# A nanobody against the helix and strand of HypA

A histidine at the end of a helix marked this site on HypA, a hydrogenase maturation factor from Halobacteria. Beside it ran a strand offering both hydrophobic side chains and backbone hydrogen bonds.

Target sequence: MHELSIASRLVDRALSAADEHDADDVEALAIDVGRAAHVNPDQLQFCLETAVDETIAADATIDIETVSPRARCDCGWDGEPDRLEETIAYAPDVRCPDCGKRAELVAGRECRLRSIEIPDANATEASS

Starting nanobody: QVQLAETGGGLVQPGGARTLSCAASESISGIPTMGWYRQAPGKPRELVAEISPGGTPKYGDSLKGRFTISRDNAANTVNLQMNNLAPEDTALYYCNAIIEALGVPVKYWGQGTQVTVSS

This is the structural model for those sequences.
């Protein structure tokens, strides 16, 4: 995945959501980065800081959290798969630790915009 | 935009009780998640309580049993009943509302209301 393309899409979603609320400032962006998304969080941080420049989110705090992968097996197992980091470059099959069959990765492949924060309308101009 | 109006802060004696109230100023498409966070000096902001659109409460780990959150959906108001207050409960209490726009959760914060236990 190319971090700049991801950052641009996330910022575009943030700006569209803010525009729906008629906001002219975005105070924070919260981002989830899946450990299986093949994305460097530090590089994504830098790309996000660049992508918000000259937008209403230019001064926003950017909060990136990594999200552990989750997998589910037909045998009933549901949990974090083993050894994902060792094999992530080859996108190998995820194996159930209980039965050894292939498990389905149900979380951890995405980068997503978890939330944005915009100012409370009360926080505008003080008279005295 | 949504305004959050917080009331109920102030000075209270140890062992006392307080109700904090937060009203959202506008009718919102859908029912927001609303709740309360607090921040004491030198500490990170922490969850006190929140209540889902369906009325399911969630409490901070150390606060369960003393604090109760409830909501009045017709008034877009959330209340936090705080009982048996102690000096460690002294903090700035923030109202929070979460409203989705185009599939994105949009968070609003109030300005905060101070609760001070003991003087």
């Amino acid at each position: 995945m190319h971090e700049l393309s991801i950052a641009s899409r996330l910022v575009d979603r943030a700006l569209s959501a803010a525009d729906e609320h008629d906001a002219d400032d975005v105070e924070a962006l919260a981002i989830d980065v899946g450990r299986a998304a093949h994305v460097n969080p530090d590089q994504l941080q830098f790309c996000l800081e660049t992508a918000v420049d000259e937008t209403i989110a230019a001064d926003a705090t950017i909060d990136i959290e990594t999200v552990s992968p989750r997998a589910r097996c037909d045998c009933g197992w549901d949990g974090e798969p083993d050894r994902l980091e060792e094999t992530i470059a080859y996108a190998p099959d995820v194996r159930c630790p209980d039965c050894g069959k292939r498990a389905e990765l149900v979380a951890g492949r995405e980068c997503r915009l978890r939330s944005i924060e915009i100012p409370d309308a009360n926080a505008t101009e003080a008279s005295s | 935009q949504v305004q959050l109006a917080e009331t109920g802060g102030g000075l209270v004696q140890p062992g006392g009780a307080r109700t904090l109230s937060c009203a959202a100023s506008e009718s919102i498409s859908g029912i927001p998640t609303m709740g309360w966070y607090r921040q004491a000096p030198g500490k990170p902001r922490e969850l006190v309580a929140e209540i889902s659109p369906g009325g399911t409460p969630k409490y901070g780990d150390s606060l369960k049993g003393r604090f109760t959150i409830s909501r009045d959906n017709a008034a877009n108001t959330v209340n936090l009943q705080m009982n048996n207050l102690a000096p460690e409960d002294t903090a700035l209490y923030y109202c929070n509302a979460i409203i989705e726009a185009l599939g994105v959760p949009v968070k609003y914060w109030g300005q905060g209301t101070q609760v001070t236990v003991s003087s």

All structures and binding effects here were computed, not measured. Numbering is sequential along each chain, not by an antibody scheme.

The binder's CDR3 loop initially paired with the target's strand, and its Ile99, Val106 and Tyr108 surrounded target His21. Each variant was built on the baseline, the best design up to that point. All changes were in the binder.

## Ile99His, Val104Phe and Lys107Met

Our calculations indicated that these changes strongly disfavored complex formation. The variant could not be placed reliably on the target. Val104 had nestled among target Arg13, Ala17, Leu113 and Ile116, where phenylalanine may have been too bulky, though either companion change could have contributed.

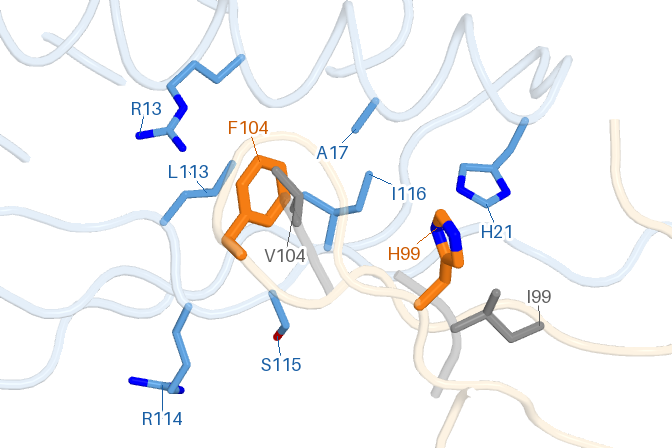
Val104Phe and Ile99His near target Arg13, His21 and Ile116, with old side chains gray, new ones orange and target residues blue. These views use one predicted model apiece and draw its polar contacts as dashes; the text goes by what most predictions agree on, which may be fewer bonds.

## Pro105Trp and Val106His

Following these changes, predicted binding was much weaker, with no dependable model of the complex. Val106 had rested against target His21, Ile116 and Ile118, a largely nonpolar patch that plausibly suited histidine poorly. Tryptophan also added bulk beside target Arg114 and Ser115.

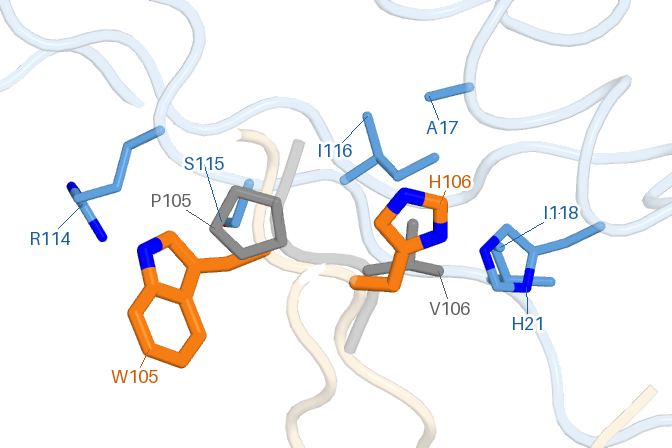
Val106His and Pro105Trp near target His21, Ser115 and Ile118.

## Leu102Ile and Val106Gly

This variant was predicted to bind far less avidly than the baseline, and its position was uncertain. Glycine removed the side chain that had met target Ile116 and Ile118, and probably loosened the loop. Isoleucine moved a branch closer to the backbone at 102, which had hydrogen-bonded to target Arg13.

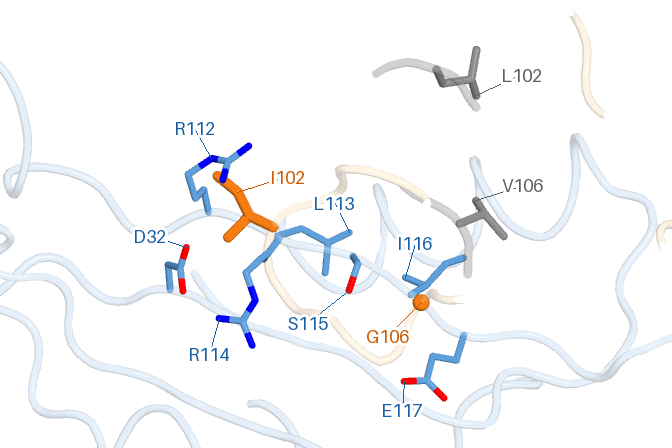
Leu102Ile and Val106Gly laid onto the baseline pose, with target Asp32 and Arg112 through Glu117.

## Leu102Val, Gly103Arg and Lys107Leu

The calculations indicated that this trio strongly disfavored association, leaving no trustworthy geometry. Lys107 had lain against target Ser115 and Glu117, so leucine may have forfeited a useful attraction to the acid. The other changes altered the loop tip near target Arg13, and their effects could not be separated.

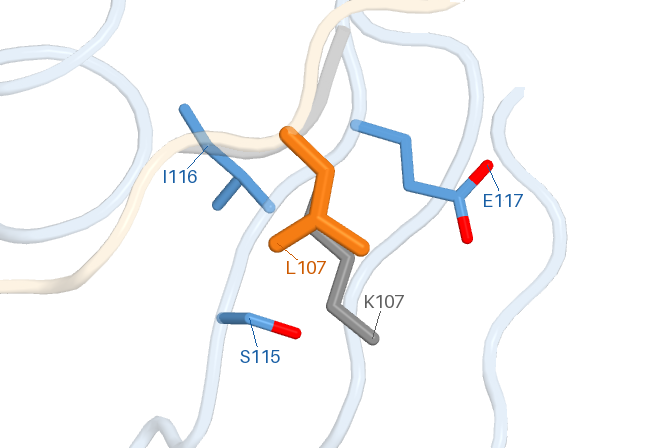
Lys107Leu beside target Ser115, Ile116 and Glu117.

## Ala101Met, Leu102Arg and Tyr108Lys

With these changes, modelled binding was much weaker and the arrangement unresolved. Ala101 had sat against target Ala17 and Glu20, perhaps leaving little room for methionine. Arginine brought positive charge near target Arg13, while lysine replaced a ring that had touched target Ile118 and hydrogen-bonded to His21.

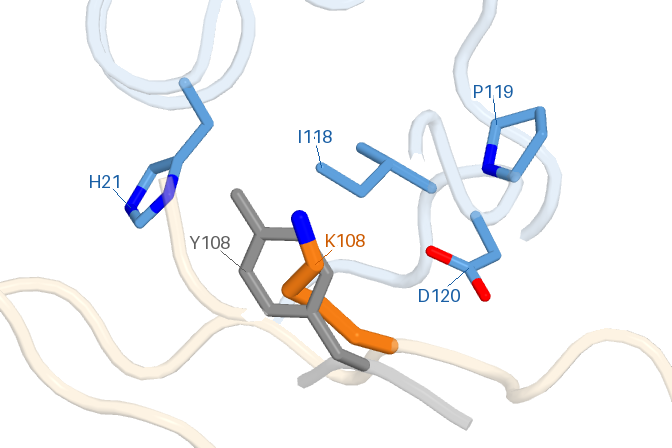
Tyr108Lys near target His21, Ile118 and Asp120.

## Leu102Arg, Lys107Arg and Tyr108Arg

The triple-arginine variant was expected to bind less avidly than the baseline. No reliable complex emerged to show why. Position 107 kept its charge, but the leucine against target Ser16 and the tyrosine against His21 both became long, charged residues.

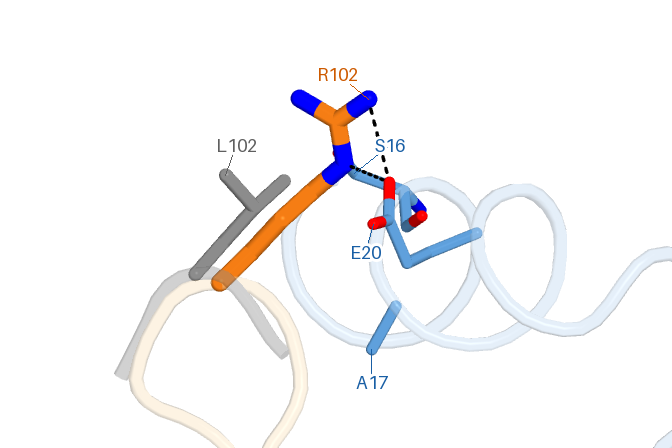
Leu102Arg near target Ser16, Ala17 and Glu20.

## Leu102Ile and Lys107Val

Our calculations indicated that this pair disfavored complex formation, again without a dependable structure. Valine generally suits strands, but it could not replace lysine's charge beside target Glu117. Reshaping the side chain against target Ser16 may also have mattered.

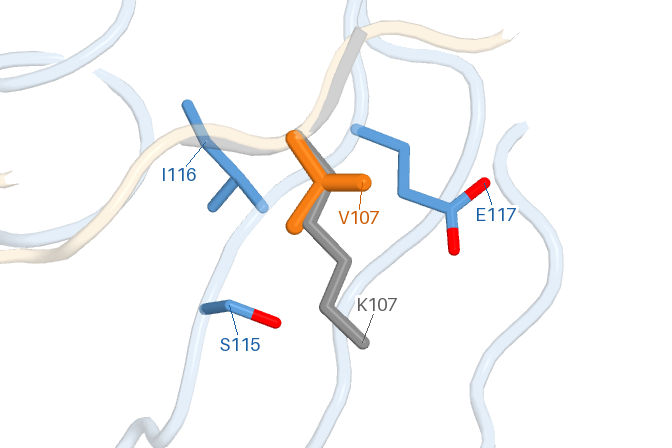
Lys107Val beside target Ser115, Ile116 and Glu117.

## Ile28Leu, Pro105Leu and Tyr108Thr

Following these changes, the binder was predicted to bind more strongly, and it became the baseline. Proline lacks a backbone NH. Leu105 supplied one and gained a backbone hydrogen bond with target Arg114 while keeping that with Ile116, plausibly extending the strand pairing.

Thr108 touched target Asp120 in place of His21 and Ile118, and binder Gln1 gained a backbone bond with His21. Binder Ala101 lost contact with target Glu20, and position 28 in CDR1 made no lasting contact. No change was tested alone.

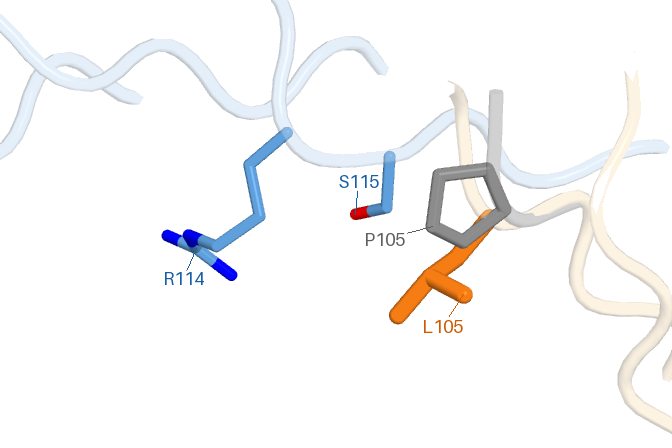
Pro105Leu beside target Arg114 and Ser115.

## Leu105Asn, Val106Ile and Thr108Ser

This variant was predicted to bind less avidly than the baseline. Asn105 kept the backbone bonds, Ile106 additionally reached target Ala17, and Ser108 touched Ile118 instead of Asp120. These contacts did not explain the decline, although asparagine and serine generally favor strands less than the residues they replaced.

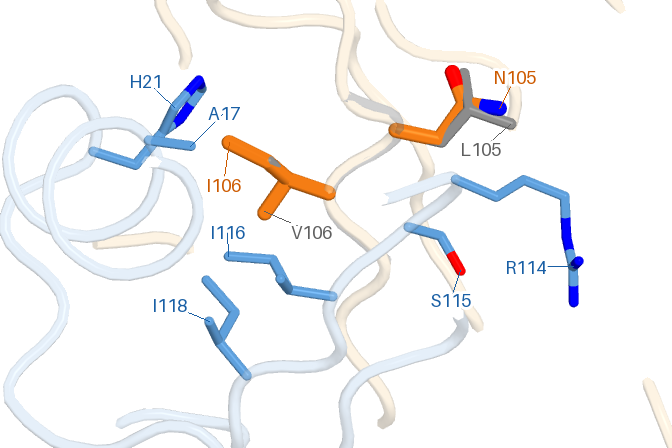
Val106Ile and Leu105Asn near target Ala17, His21 and Ser115.

## Leu28Ile, Leu102Val and Val106Met

The calculations indicated that these changes strongly disfavored association, and the binder could not be confidently positioned. Position 28 merely reverted. The likelier causes were a shorter side chain against target Ser16 and a longer, more flexible one among His21, Ile116 and Ile118.

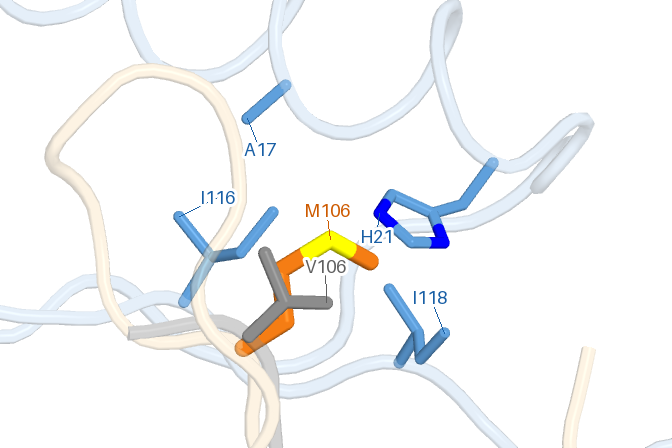
Val106Met near target Ala17, His21, Ile116 and Ile118.

## Lys58Thr and Ile99Ala

After these changes, computed binding was stronger, and both were carried forward. Ile99 had pressed against target His21, whereas alanine only grazed it. Binder Ala101 regained target Glu20, and binder Gln111 hydrogen-bonded to the backbone of target Asn122. The smaller side chain may have let the loop settle, but an indirect effect of Thr58, away from the interface in CDR2, remained possible.

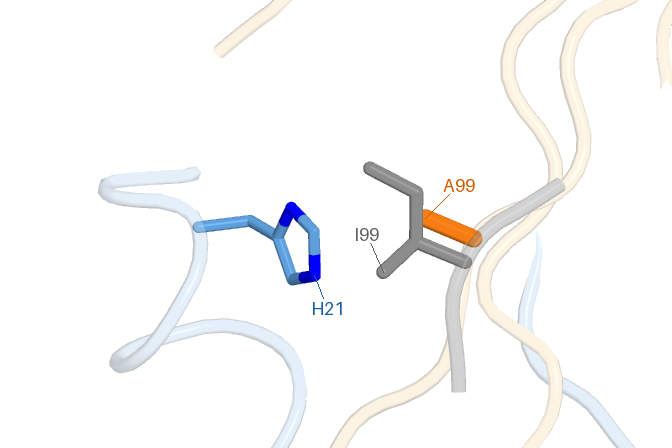
Ile99Ala beside target His21.

## Leu105Gln, Val106Leu and Lys107Asn

This variant was expected to bind less avidly than the baseline. Strand pairing survived, Leu106 reached target Ala17, and binder Val104 gained Ala17 and Ile116. However, Asn107 lost lysine's contact with target Glu117, while binder Gln1 and Gln111 lost hydrogen bonds to the backbone of target Pro119 and Asn122, respectively. Those losses may have outweighed the extra packing.

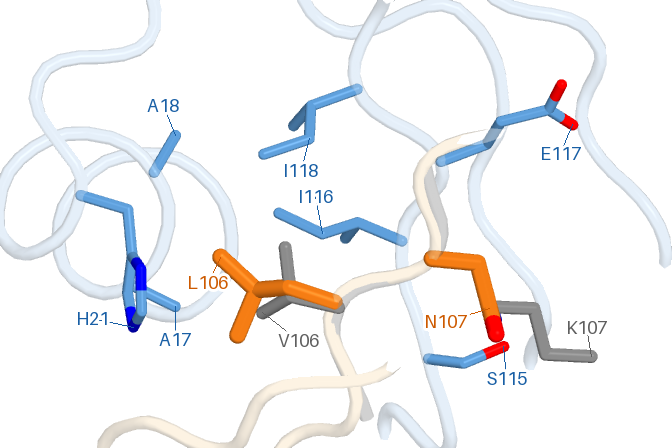
Val106Leu and Lys107Asn near target His21, Glu117 and Ile118.

## Ile31Phe, Pro53Ser and Gly103Arg

Our calculations indicated that these changes favored complex formation, making this the new baseline. Positions 31 and 53, in CDR1 and CDR2, had no persistent target contacts. Gly103 had brushed target Leu113, and arginine only brushed Leu113 and Arg13, so direct contacts explained little.

Elsewhere, binder Thr108 gained target Ile118 and binder Trp109 formed a backbone bond with Asp120, although binder Gln111 lost its bond to Asn122. Longer strand pairing may have helped. Gly103Arg had earlier appeared in a much poorer variant, so its own value remained uncertain.

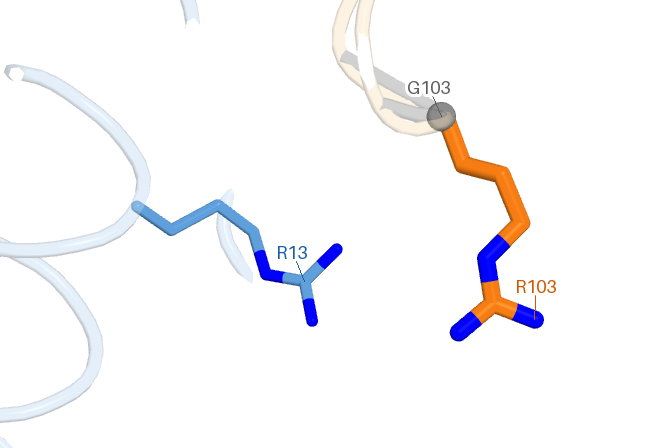
Gly103Arg near target Arg13.

## Arg103Ile, Val106Pro and Thr108Tyr

Following these changes, predicted binding was much weaker, with no credible placement. Proline at 106 could have distorted the middle of the paired strand. Tyrosine restored bulk where threonine had met target Ile118 and Asp120, while position 103 had offered little contact to lose.

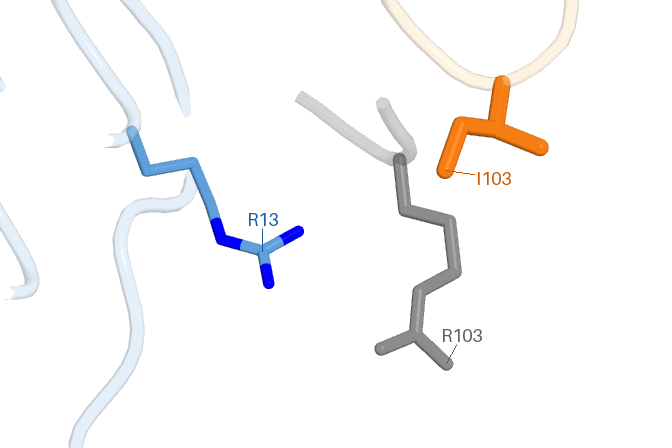
Arg103Ile laid onto the baseline pose, near target Arg13.

## Leu105Lys, Val106Ile and Lys107Leu

This variant was predicted to bind far less avidly than the baseline, and its geometry was unresolved. The changes moved a positive charge from beside target Glu117 toward Arg114, plausibly trading attraction for repulsion. They also enlarged the side chain facing target His21.

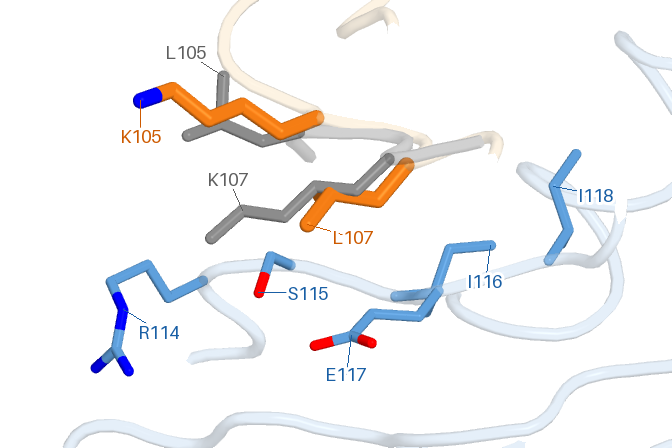
Lys107Leu and Leu105Lys laid onto the baseline pose, along target Arg114 through Ile118.

## Thr33Ala and Pro57Thr

The calculations indicated that this pair was roughly neutral toward complex formation, and the baseline was kept. Neither position, in CDR1 and CDR2 respectively, held the target before or after.

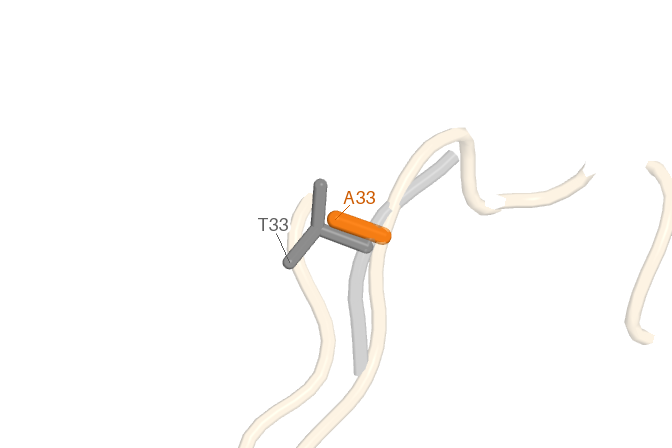
Thr33Ala, with no target residue close enough to draw.

## What the target wanted

The best design combined Ile28Leu, Ile31Phe, Pro53Ser, Lys58Thr, Ile99Ala, Gly103Arg, Pro105Leu and Tyr108Thr. It was predicted to bind far better than the start, with moderate confidence in the modelled interface.

Final nanobody: QVQLAETGGGLVQPGGARTLSCAASESLSGFPTMGWYRQAPGKPRELVAEISSGGTPTYGDSLKGRFTISRDNAANTVNLQMNNLAPEDTALYYCNAIAEALRVLVKTWGQGTQVTVSS

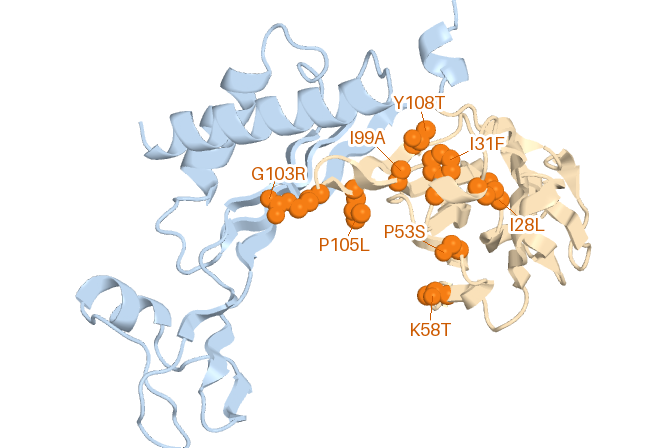
The final complex, with the target pale blue, the binder pale orange and side chains differing from the start as orange spheres.

The predictions favored backbone pairing of binder Leu105, Lys107 and Trp109 with target Arg114, Ile116, Ile118 and Asp120, supported by the binder's first four residues around target Asp120 to Asn122. Position 105 did best as leucine, with a free backbone NH. Compact Val106 suited target His21, Ile116 and Ile118, and positively charged Lys107 suited Glu117, which Trp109 also hydrogen-bonded.

Along the target's helix, the favored designs kept small Ala101 and nonpolar Leu102 and Val104, and adopted the smaller Ala99 and Thr108. The predictions argued against proline within the paired strand, added bulk at 101 or 104, and replacing Leu102, Val106 or Lys107. Because changes always came in groups, these preferences remained inferences about each position.